Designing a minibinder for the PX domain of Candida albicans sorting nexin MVP1

The starting design is an 86-residue minibinder that sets three helices against the PX domain of sorting nexin MVP1 from Candida albicans. Every structure and binding outcome here is a computed prediction, and none comes from an experiment.

Target sequence: GIDLIKIKEVPEKEGIIFKHINYMITHDLKIGGTSSGTKKVIRRYSDFVWLMEYLLEKYPFRVIPGLPPKKFTGASPDSQFLQRRRRGLHRFLNQLIKHPILSQEPIVQSFLTVPTDLT

Starting design: EEEEEEEEFDESPGDWALFQQRMDRIFSKEYELLKSKGQPKKARKRLQKRLNELADADLSDEERFRAEVKIYKDLKRELRALRRQQ

Predicted complex (target, then binder):
Amino acid sequence: GIDLIKIKEVPEKEGIIFKHINYMITHDLKIGGTSSGTKKVIRRYSDFVWLMEYLLEKYPFRVIPGLPPKKFTGASPDSQFLQRRRRGLHRFLNQLIKHPILSQEPIVQSFLTVPTDLT
Amino acid sequence: EEEEEEEEFDESPGDWALFQQRMDRIFSKEYELLKSKGQPKKARKRLQKRLNELADADLSDEERFRAEVKIYKDLKRELRALRRQQ
Repeated sequence: GIDLIKIKEVPEKEGIIFKHINYMITHDLKIGGTSSGTKKVIRRYSDFVWLMEYLLEKYPFRVIPGLPPKKFTGASPDSQFLQRRRRGLHRFLNQLIKHPILSQEPIVQSFLTVPTDLT
Repeated sequence: EEEEEEEEFDESPGDWALFQQRMDRIFSKEYELLKSKGQPKKARKRLQKRLNELADADLSDEERFRAEVKIYKDLKRELRALRRQQ
């Protein structure tokens, strides 16, 4: 099918050494009557966790898409772990935007359009 | 951007959306019926655990879709069995 959302890793520098992985989410979706054009937002893995927990609390009787784990058991994170996480986050978002009910949830729409931290 | 081809297979959009709606209908109906008895909470936790594990799995799009369908069928059978016990 058509790729509706693109996610790229963007490392964040913290002065001393590398600290964080940011995810740049890029899409052209028309959400809530917003203007056409490419939209970009920056999110962290913890933002995805927050979103999933919000949806689980609000919709205990609906199936919420799966989210890859916070931690890789047994080893330090490596490129394969990060690649799997990015792919899982990408799949999580695509499943949400294709869900007829969850895609209309205002917080999901804000997650994809508001350029600042939502938490 | 070779990832687009993998994402195409990860996104069986028509099938997944329909699958999700069927899951929602069955889950909400059976869950509401049995929620006062405490047992649907365990089924909910098992479902989410399986979906999270699947999200981390290294599967082709077709393998992933089949796994999702299996999760749906297992959930349906599990919830209906709980209803008959009660």

The binder follows a target loop running from Pro60 to Pro69. On binder helix 1, Met23, Phe27 and Tyr31 cover the target's Phe61 to Val63, while binder Asp24 forms a salt bridge with target Arg62. On helix 2, Arg44, Gln48 and Asn52 hydrogen-bond to the target loop's backbone. Helix 3 faces a target helix, placing binder Arg64 beside target Arg91 and binder Glu68 beside target Gln95. Each step makes one or two substitutions in the binder, starting from the best design so far.

Q: Is predicted binding to the target preserved, improved, or reduced following S60E?

A: Greatly improved, and the substitution is kept. Neither serine nor glutamate holds a steady target contact from this binder loop, but nearby binder Asp58 gains a salt bridge with target Arg87. The extra negative charge may suit this arginine-rich face of the target.

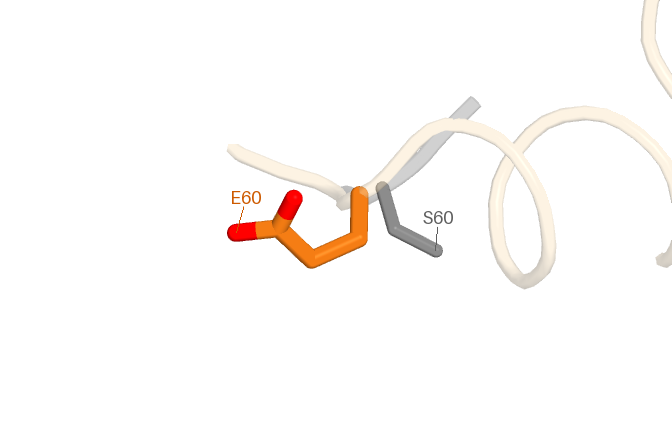
S60E is shown with the old side chain gray and the new one orange; target residues, blue in these close-ups, are too distant to appear here. In every panel, a dashed line is a polar contact in that particular model; a bond that most other predictions lack is treated as absent in the text.

Q: Could you tell me whether L33K with A57S tends to improve or spoil predicted binding?

A: The pair tends to spoil it and is dropped. Position 33 on helix 1 makes no lasting target contact, and loop position 57 only grazes the target. Binder Asp58 loses its salt bridge with target Arg87, which may explain the decline, though neither substitution can be singled out.

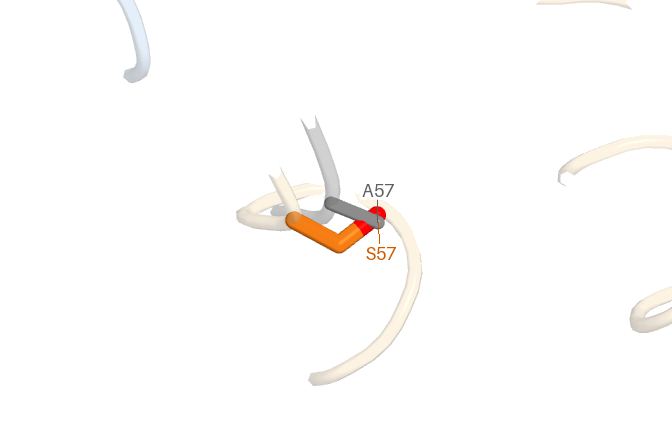
A57S is shown, with no target residue near enough to draw.

Q: I was wondering, does R64F with Y72L make this a weaker binder in the predictions?

A: Not weaker; it is predicted to be slightly stronger, and both are kept. On helix 3, Phe64 rests against target Arg91 as the arginine did, but without bringing two positive charges together. Position 72, on the same helix, stays out of steady contact. Relief of repulsion is a plausible cause, although the two substitutions are not tested apart.

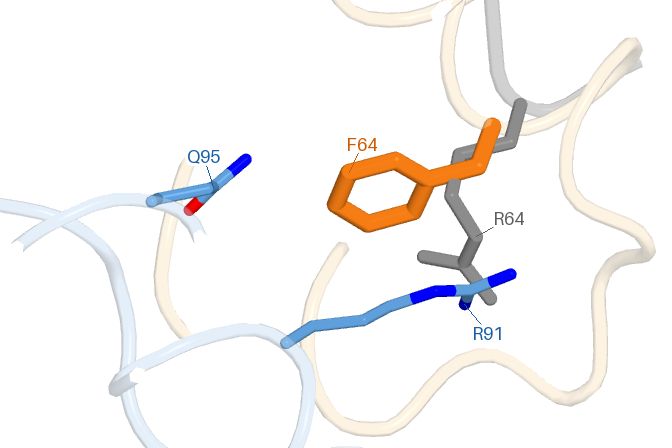
R64F is shown with target Arg91 and Gln95.

Q: Could you let me know whether A17G is likely to hurt the modelled interaction?

A: No, it probably stays the same, so alanine remains. Alanine on helix 1 only brushes target Pro100, and glycine brushes target Lys98 and Pro100. Binder Gln20 gains hydrogen bonds to the target backbone while binder Trp16 loses contact with target Gln95, perhaps an even trade.

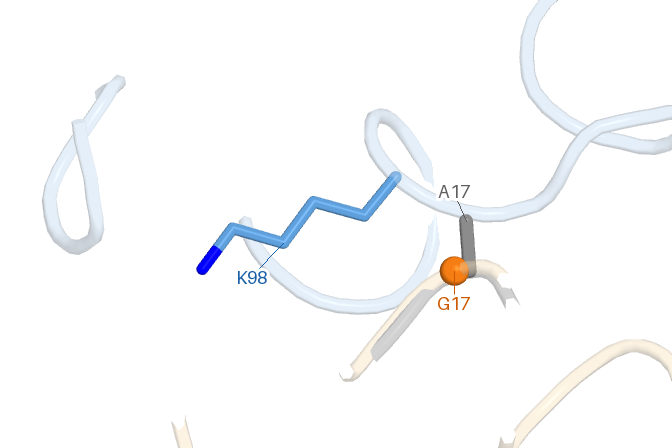
A17G is shown with target Lys98.

Q: Relative to the best design so far, would F27Y with E32P be expected to raise or lower binding?

A: Lower it, most likely, and neither is kept. Binder Tyr27 still lies against target Phe61 and Arg62 but loses Val63. Position 32 has no steady target contact, yet it sits in helix 1, and proline lacks the backbone hydrogen-bond donor that a helix uses. A disturbed helix is one possible explanation.

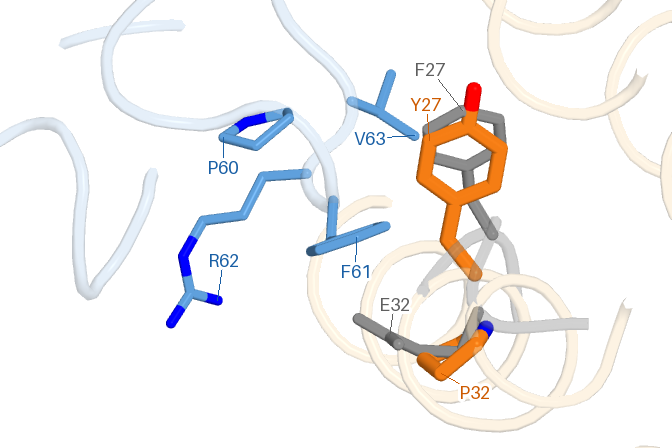
F27Y and E32P are shown with target Pro60, Phe61, Arg62 and Val63.

Q: Is S28D with D61E an upgrade for predicted binding?

A: No, it's a sideways move and is not adopted. On helix 1, Asp28 only skims target Phe61, where serine sat snugly. On helix 3, Glu61 preserves aspartate's salt bridge with target Arg91, suggesting that either acid can serve there.

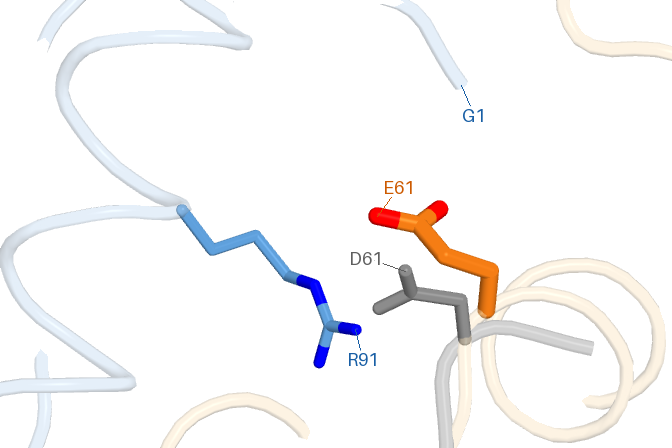
D61E is shown with target Gly1 and Arg91.

Q: Is computed binding preserved, improved, or reduced following R22K and L82I?

A: Preserved, and the best design so far stands. These conservative substitutions, on helices 1 and 3 respectively, have no stable contact with the target before or after. Binder Trp16 loses its packing on target Gln95 and Lys98 at no evident net cost.

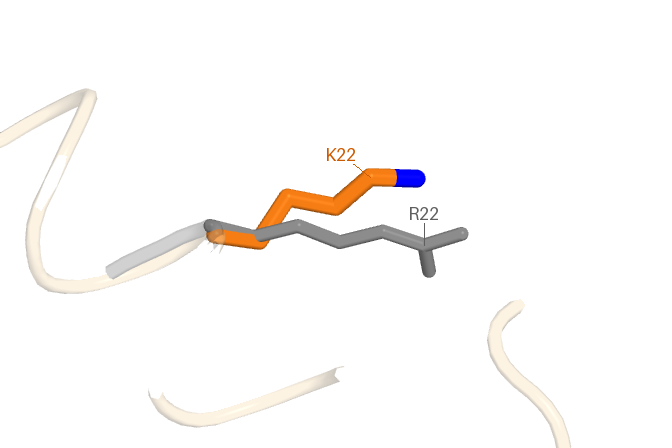
R22K is shown, with no target residue close enough to include.

Q: Would you say that Q20M with N52H tends to improve or spoil predicted binding?

A: It seems to do neither, and the pair is set aside. Met20 on helix 1 lies against target His99 as glutamine did. His52 on helix 2 keeps asparagine's hydrogen bond to the backbone of target Leu67 and adds contact with target Met52 and Gly66. Both replacements appear to fill much the same roles as the originals.

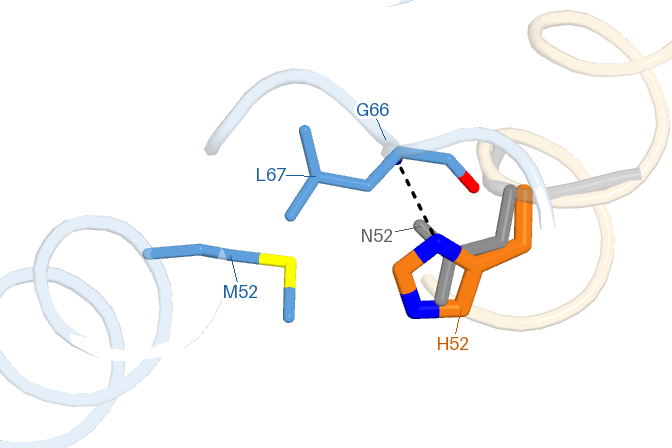
N52H is shown with target Met52, Gly66 and Leu67.

Q: Might you tell me if D24E with R44F makes for a weaker predicted binder?

A: Not weaker, just equivalent, so neither is retained. Glu24 on helix 1 keeps the salt bridge with target Arg62 and the hydrogen bonds to target His99 and the Val63 backbone. Phe44 on helix 2 exchanges arginine's backbone hydrogen bonds and its contacts with target Leu56 and Pro60 for packing on target Phe61. Preserving the acid's network may be what keeps the result level.

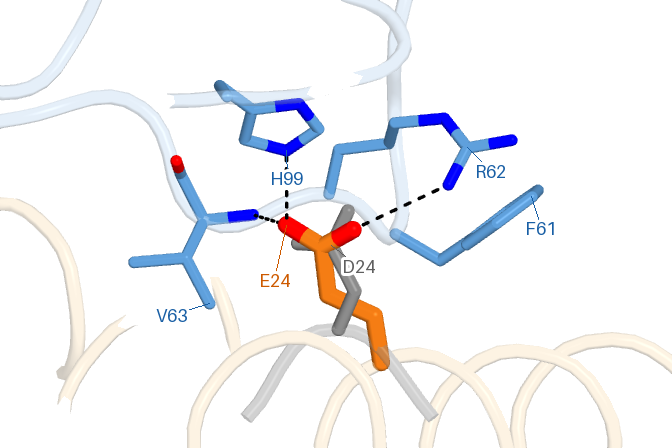
D24E is shown with target Phe61, Arg62, Val63 and His99.

Q: Is A55T with D61E likely to hurt the predicted interaction?

A: No, it probably stays the same, and the pair is left behind. Thr55 on helix 2 keeps alanine's contacts with target Gly66, Leu67 and Pro68, reaches Gly88 and hydrogen-bonds to the Gly66 backbone. Binder Glu61 again pairs with target Arg91. Salt bridges to target Arg84 and Arg87 are lost elsewhere, possibly offsetting the additions.

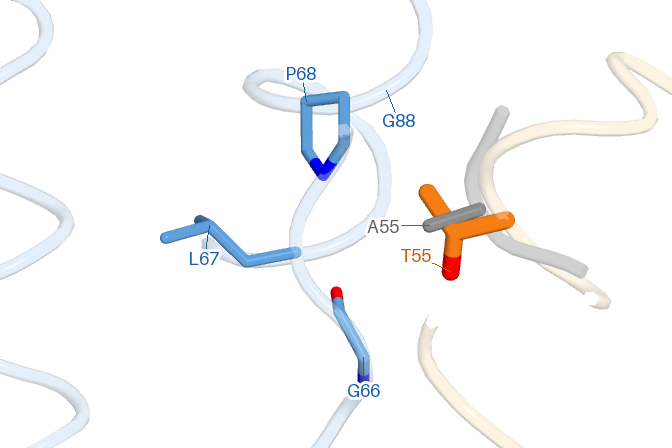
A55T is shown with target Gly66, Leu67, Pro68 and Gly88.

Q: Would Q20M with F27K be expected to raise or lower binding?

A: Lower it, most likely, so both are discarded. Binder Met20 touches target Gln95 as well as His99, while binder Lys27 keeps target Arg62 and Val63 but loses Phe61. Since Q20M was tolerated in an earlier pair, suspicion falls on lysine, which removes an aromatic ring and puts a positive charge beside target Arg62.

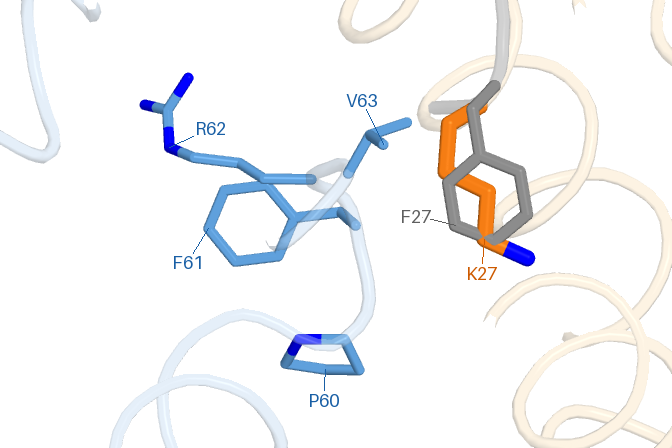
F27K is shown with target Pro60, Phe61, Arg62 and Val63.

Q: Is A17G with E68Q a predicted upgrade over the best design so far?

A: Yes, a slight upgrade, and both are carried forward. Binder Gly17 again only brushes the target, and Gln68 on helix 3 keeps glutamate's hydrogen bond to target Gln95. Binder Phe64 now also meets target Gln95, and binder Gln20 bonds to the backbone of target Gln95 and His99. A17G alone made no difference, so the gain probably comes from E68Q or the combination.

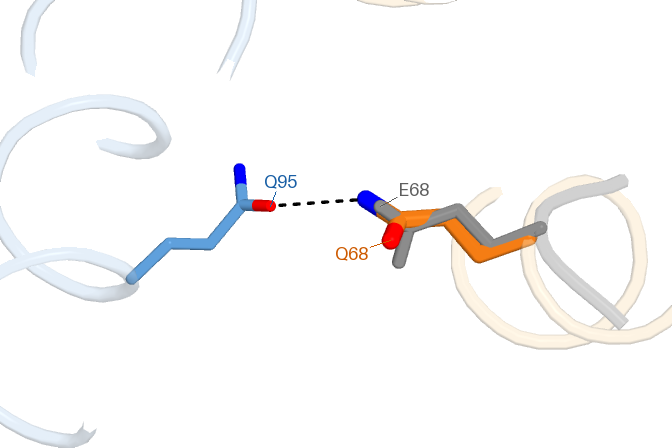
E68Q is shown with target Gln95.

Q: Is modelled binding preserved, improved, or reduced following N52A and A55W?

A: Slightly reduced, and the pair is dropped. Binder Trp55 spreads across the target loop and onto target Gly88, Arg91 and Gln95. However, binder Ala52 gives up the hydrogen bond to the backbone of target Leu67, and binder Gln48 loses its own backbone bonds. The added bulk may not repay those losses.

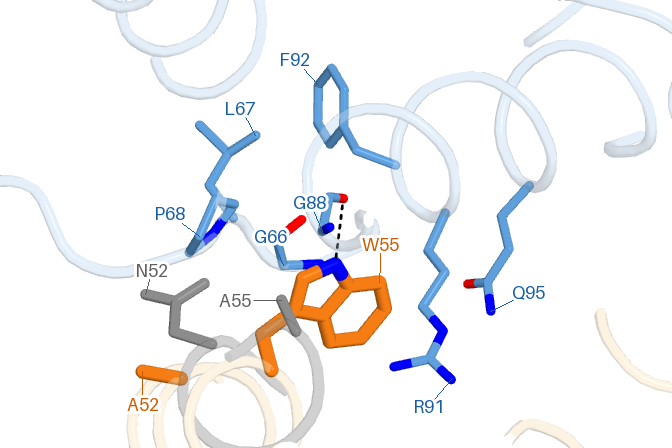
A55W and N52A are shown with target residues including Gly66, Leu67, Gly88 and Arg91.

Q: Could you tell me whether F27Y alone tends to improve or spoil predicted binding?

A: It seems to do neither, so phenylalanine stays. Tyrosine keeps the ring's contacts with target Phe61, Arg62 and Val63 and adds a hydrogen bond to the backbone of target Pro60. This points to E32P as the likelier cause of the earlier decline with F27Y, though the surrounding design now differs a little.

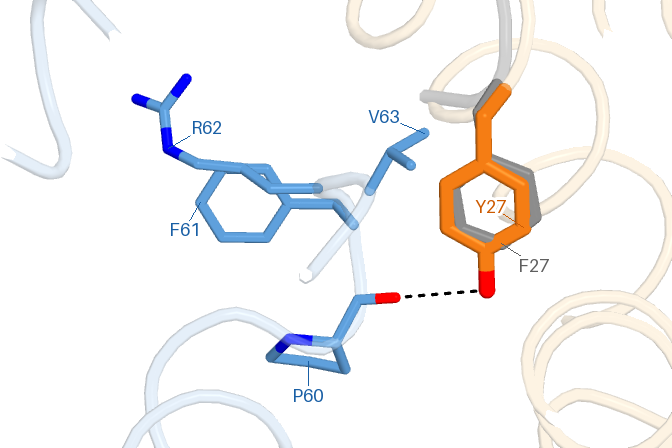
F27Y is shown with target Pro60, Phe61, Arg62 and Val63.

Q: I was wondering, is A55Y predicted to make this a weaker binder?

A: Not weaker, just equivalent, and alanine stays. Tyrosine gives up target Pro68 but reaches target Pro65, Arg91, Phe92 and Gln95, while binder Phe64 loses its hold on that glutamine. There seems to be room for a ring here, but little reward for filling it.

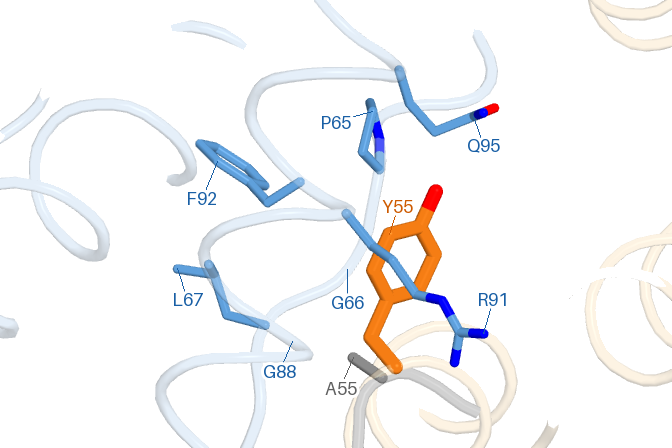
A55Y is shown with target residues including Pro65, Arg91, Phe92 and Gln95.

Q: Could you let me know whether D24M with F27S is likely to hurt the interaction?

A: Yes, it is predicted to hurt it badly, and both are rejected. Binder Met24 lies against target Val63, Ile64, Pro65 and His99 but cannot replace the salt bridge with Arg62. Binder Ser27 scarcely reaches target Phe61, leaving the ring's former patch uncovered. Either loss could matter, and this step cannot divide the blame.

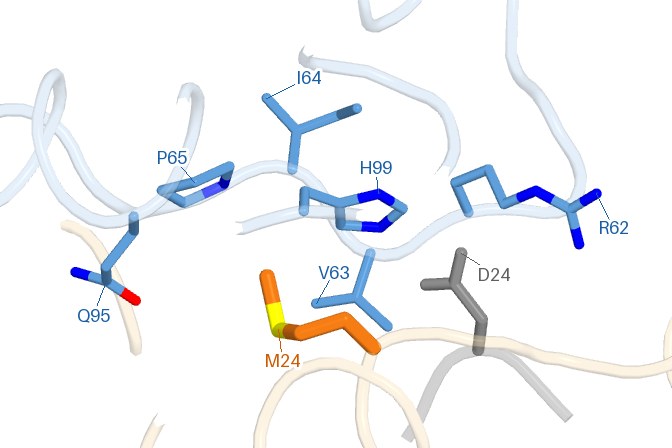
D24M is shown with target Arg62, Val63, Ile64, Pro65, Gln95 and His99.

Q: Relative to the best design so far, would A57N with Q68K be expected to raise or lower binding?

A: Neither; it would likely leave binding unchanged, and the pair is not kept. In the binder loop, Asn57 hydrogen-bonds to target Arg91, which alanine only grazed, and through its backbone to target Arg87. Binder Lys68 maintains the hydrogen bond to target Gln95. The contacts do not explain why the additions bring no gain.

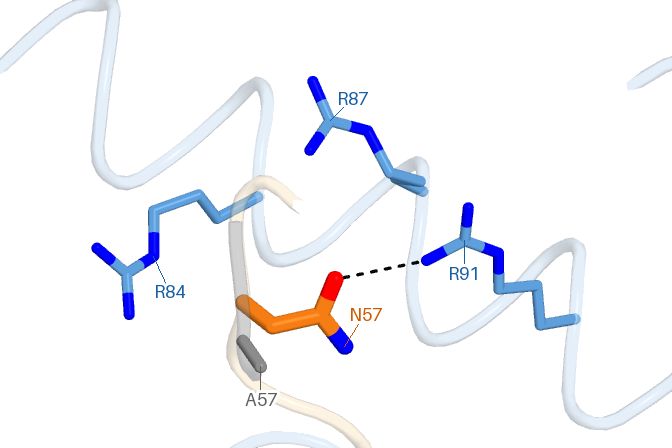
A57N is shown with target Arg84, Arg87 and Arg91.

Q: Is R44W with Q48G an upgrade for computed binding?

A: No, it's a sideways move, and neither is adopted. Binder Trp44 keeps target Leu56 and trades Pro60 for Val63 and Ile64. Binder Gly48 loses glutamine's contact with target Leu56 and its hydrogen bonds to the Ile64 and Pro65 backbone. The large ring's hydrophobic packing may compensate for the missing glutamine.

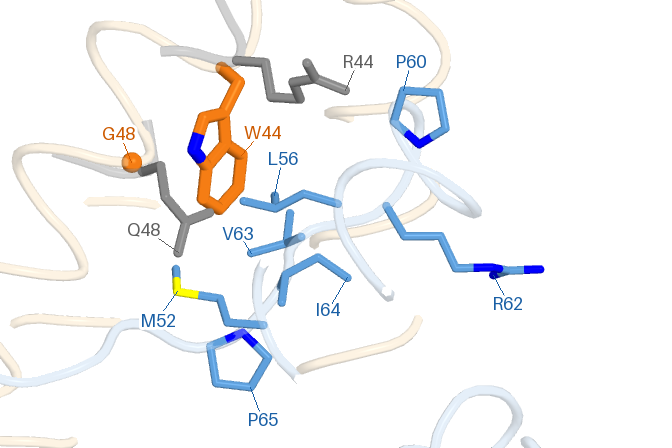
R44W and Q48G are shown with target residues including Leu56, Pro60, Val63 and Ile64.

The best design overall carries A17G, S60E, R64F, E68Q and Y72L. It is predicted to bind far better than the starting design, with a confidently modelled interface, and S60E supplies the largest single advance.

Final design: EEEEEEEEFDESPGDWGLFQQRMDRIFSKEYELLKSKGQPKKARKRLQKRLNELADADLEDEEFFRAQVKILKDLKRELRALRRQQ

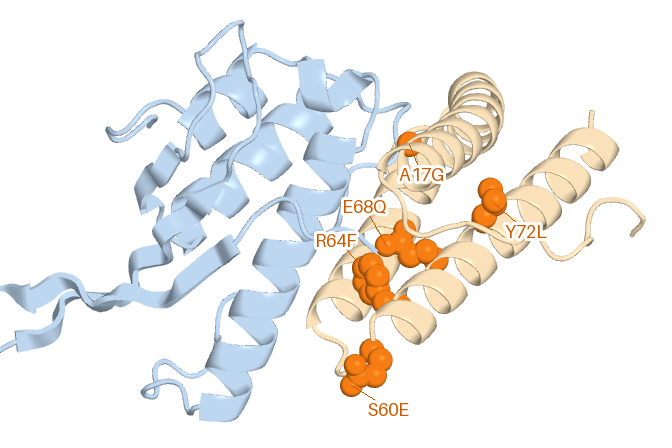
The whole final complex is shown with the target pale blue, the binder pale orange and the side chains that differ from the start as orange spheres.

The predictions favor a binder that covers the target's Phe61 to Val63 with an acid and an aromatic ring. At binder position 24, aspartate or glutamate can link target Arg62, His99 and the Val63 backbone, and at position 27 either phenylalanine or tyrosine serves. Near target Arg84, Arg87 and Arg91, they favor negative charge, supplied by binder Asp56, Asp58, Glu60 and Asp61. Uncharged Phe64 and Gln68 on the binder, facing target Arg91 and Gln95, each accompany a slight predicted gain, though neither is tested alone.

Along binder helix 2, Gln48 and Asn52 hydrogen-bond to the target loop's backbone and a small Ala55 is enough, since larger side chains at positions 44, 52 and 55 bring no predicted benefit in the combinations tried. The predictions argue against lysine at binder position 27, probably against proline within helix 1, and most strongly against removing the acid at position 24 and the ring at position 27 together.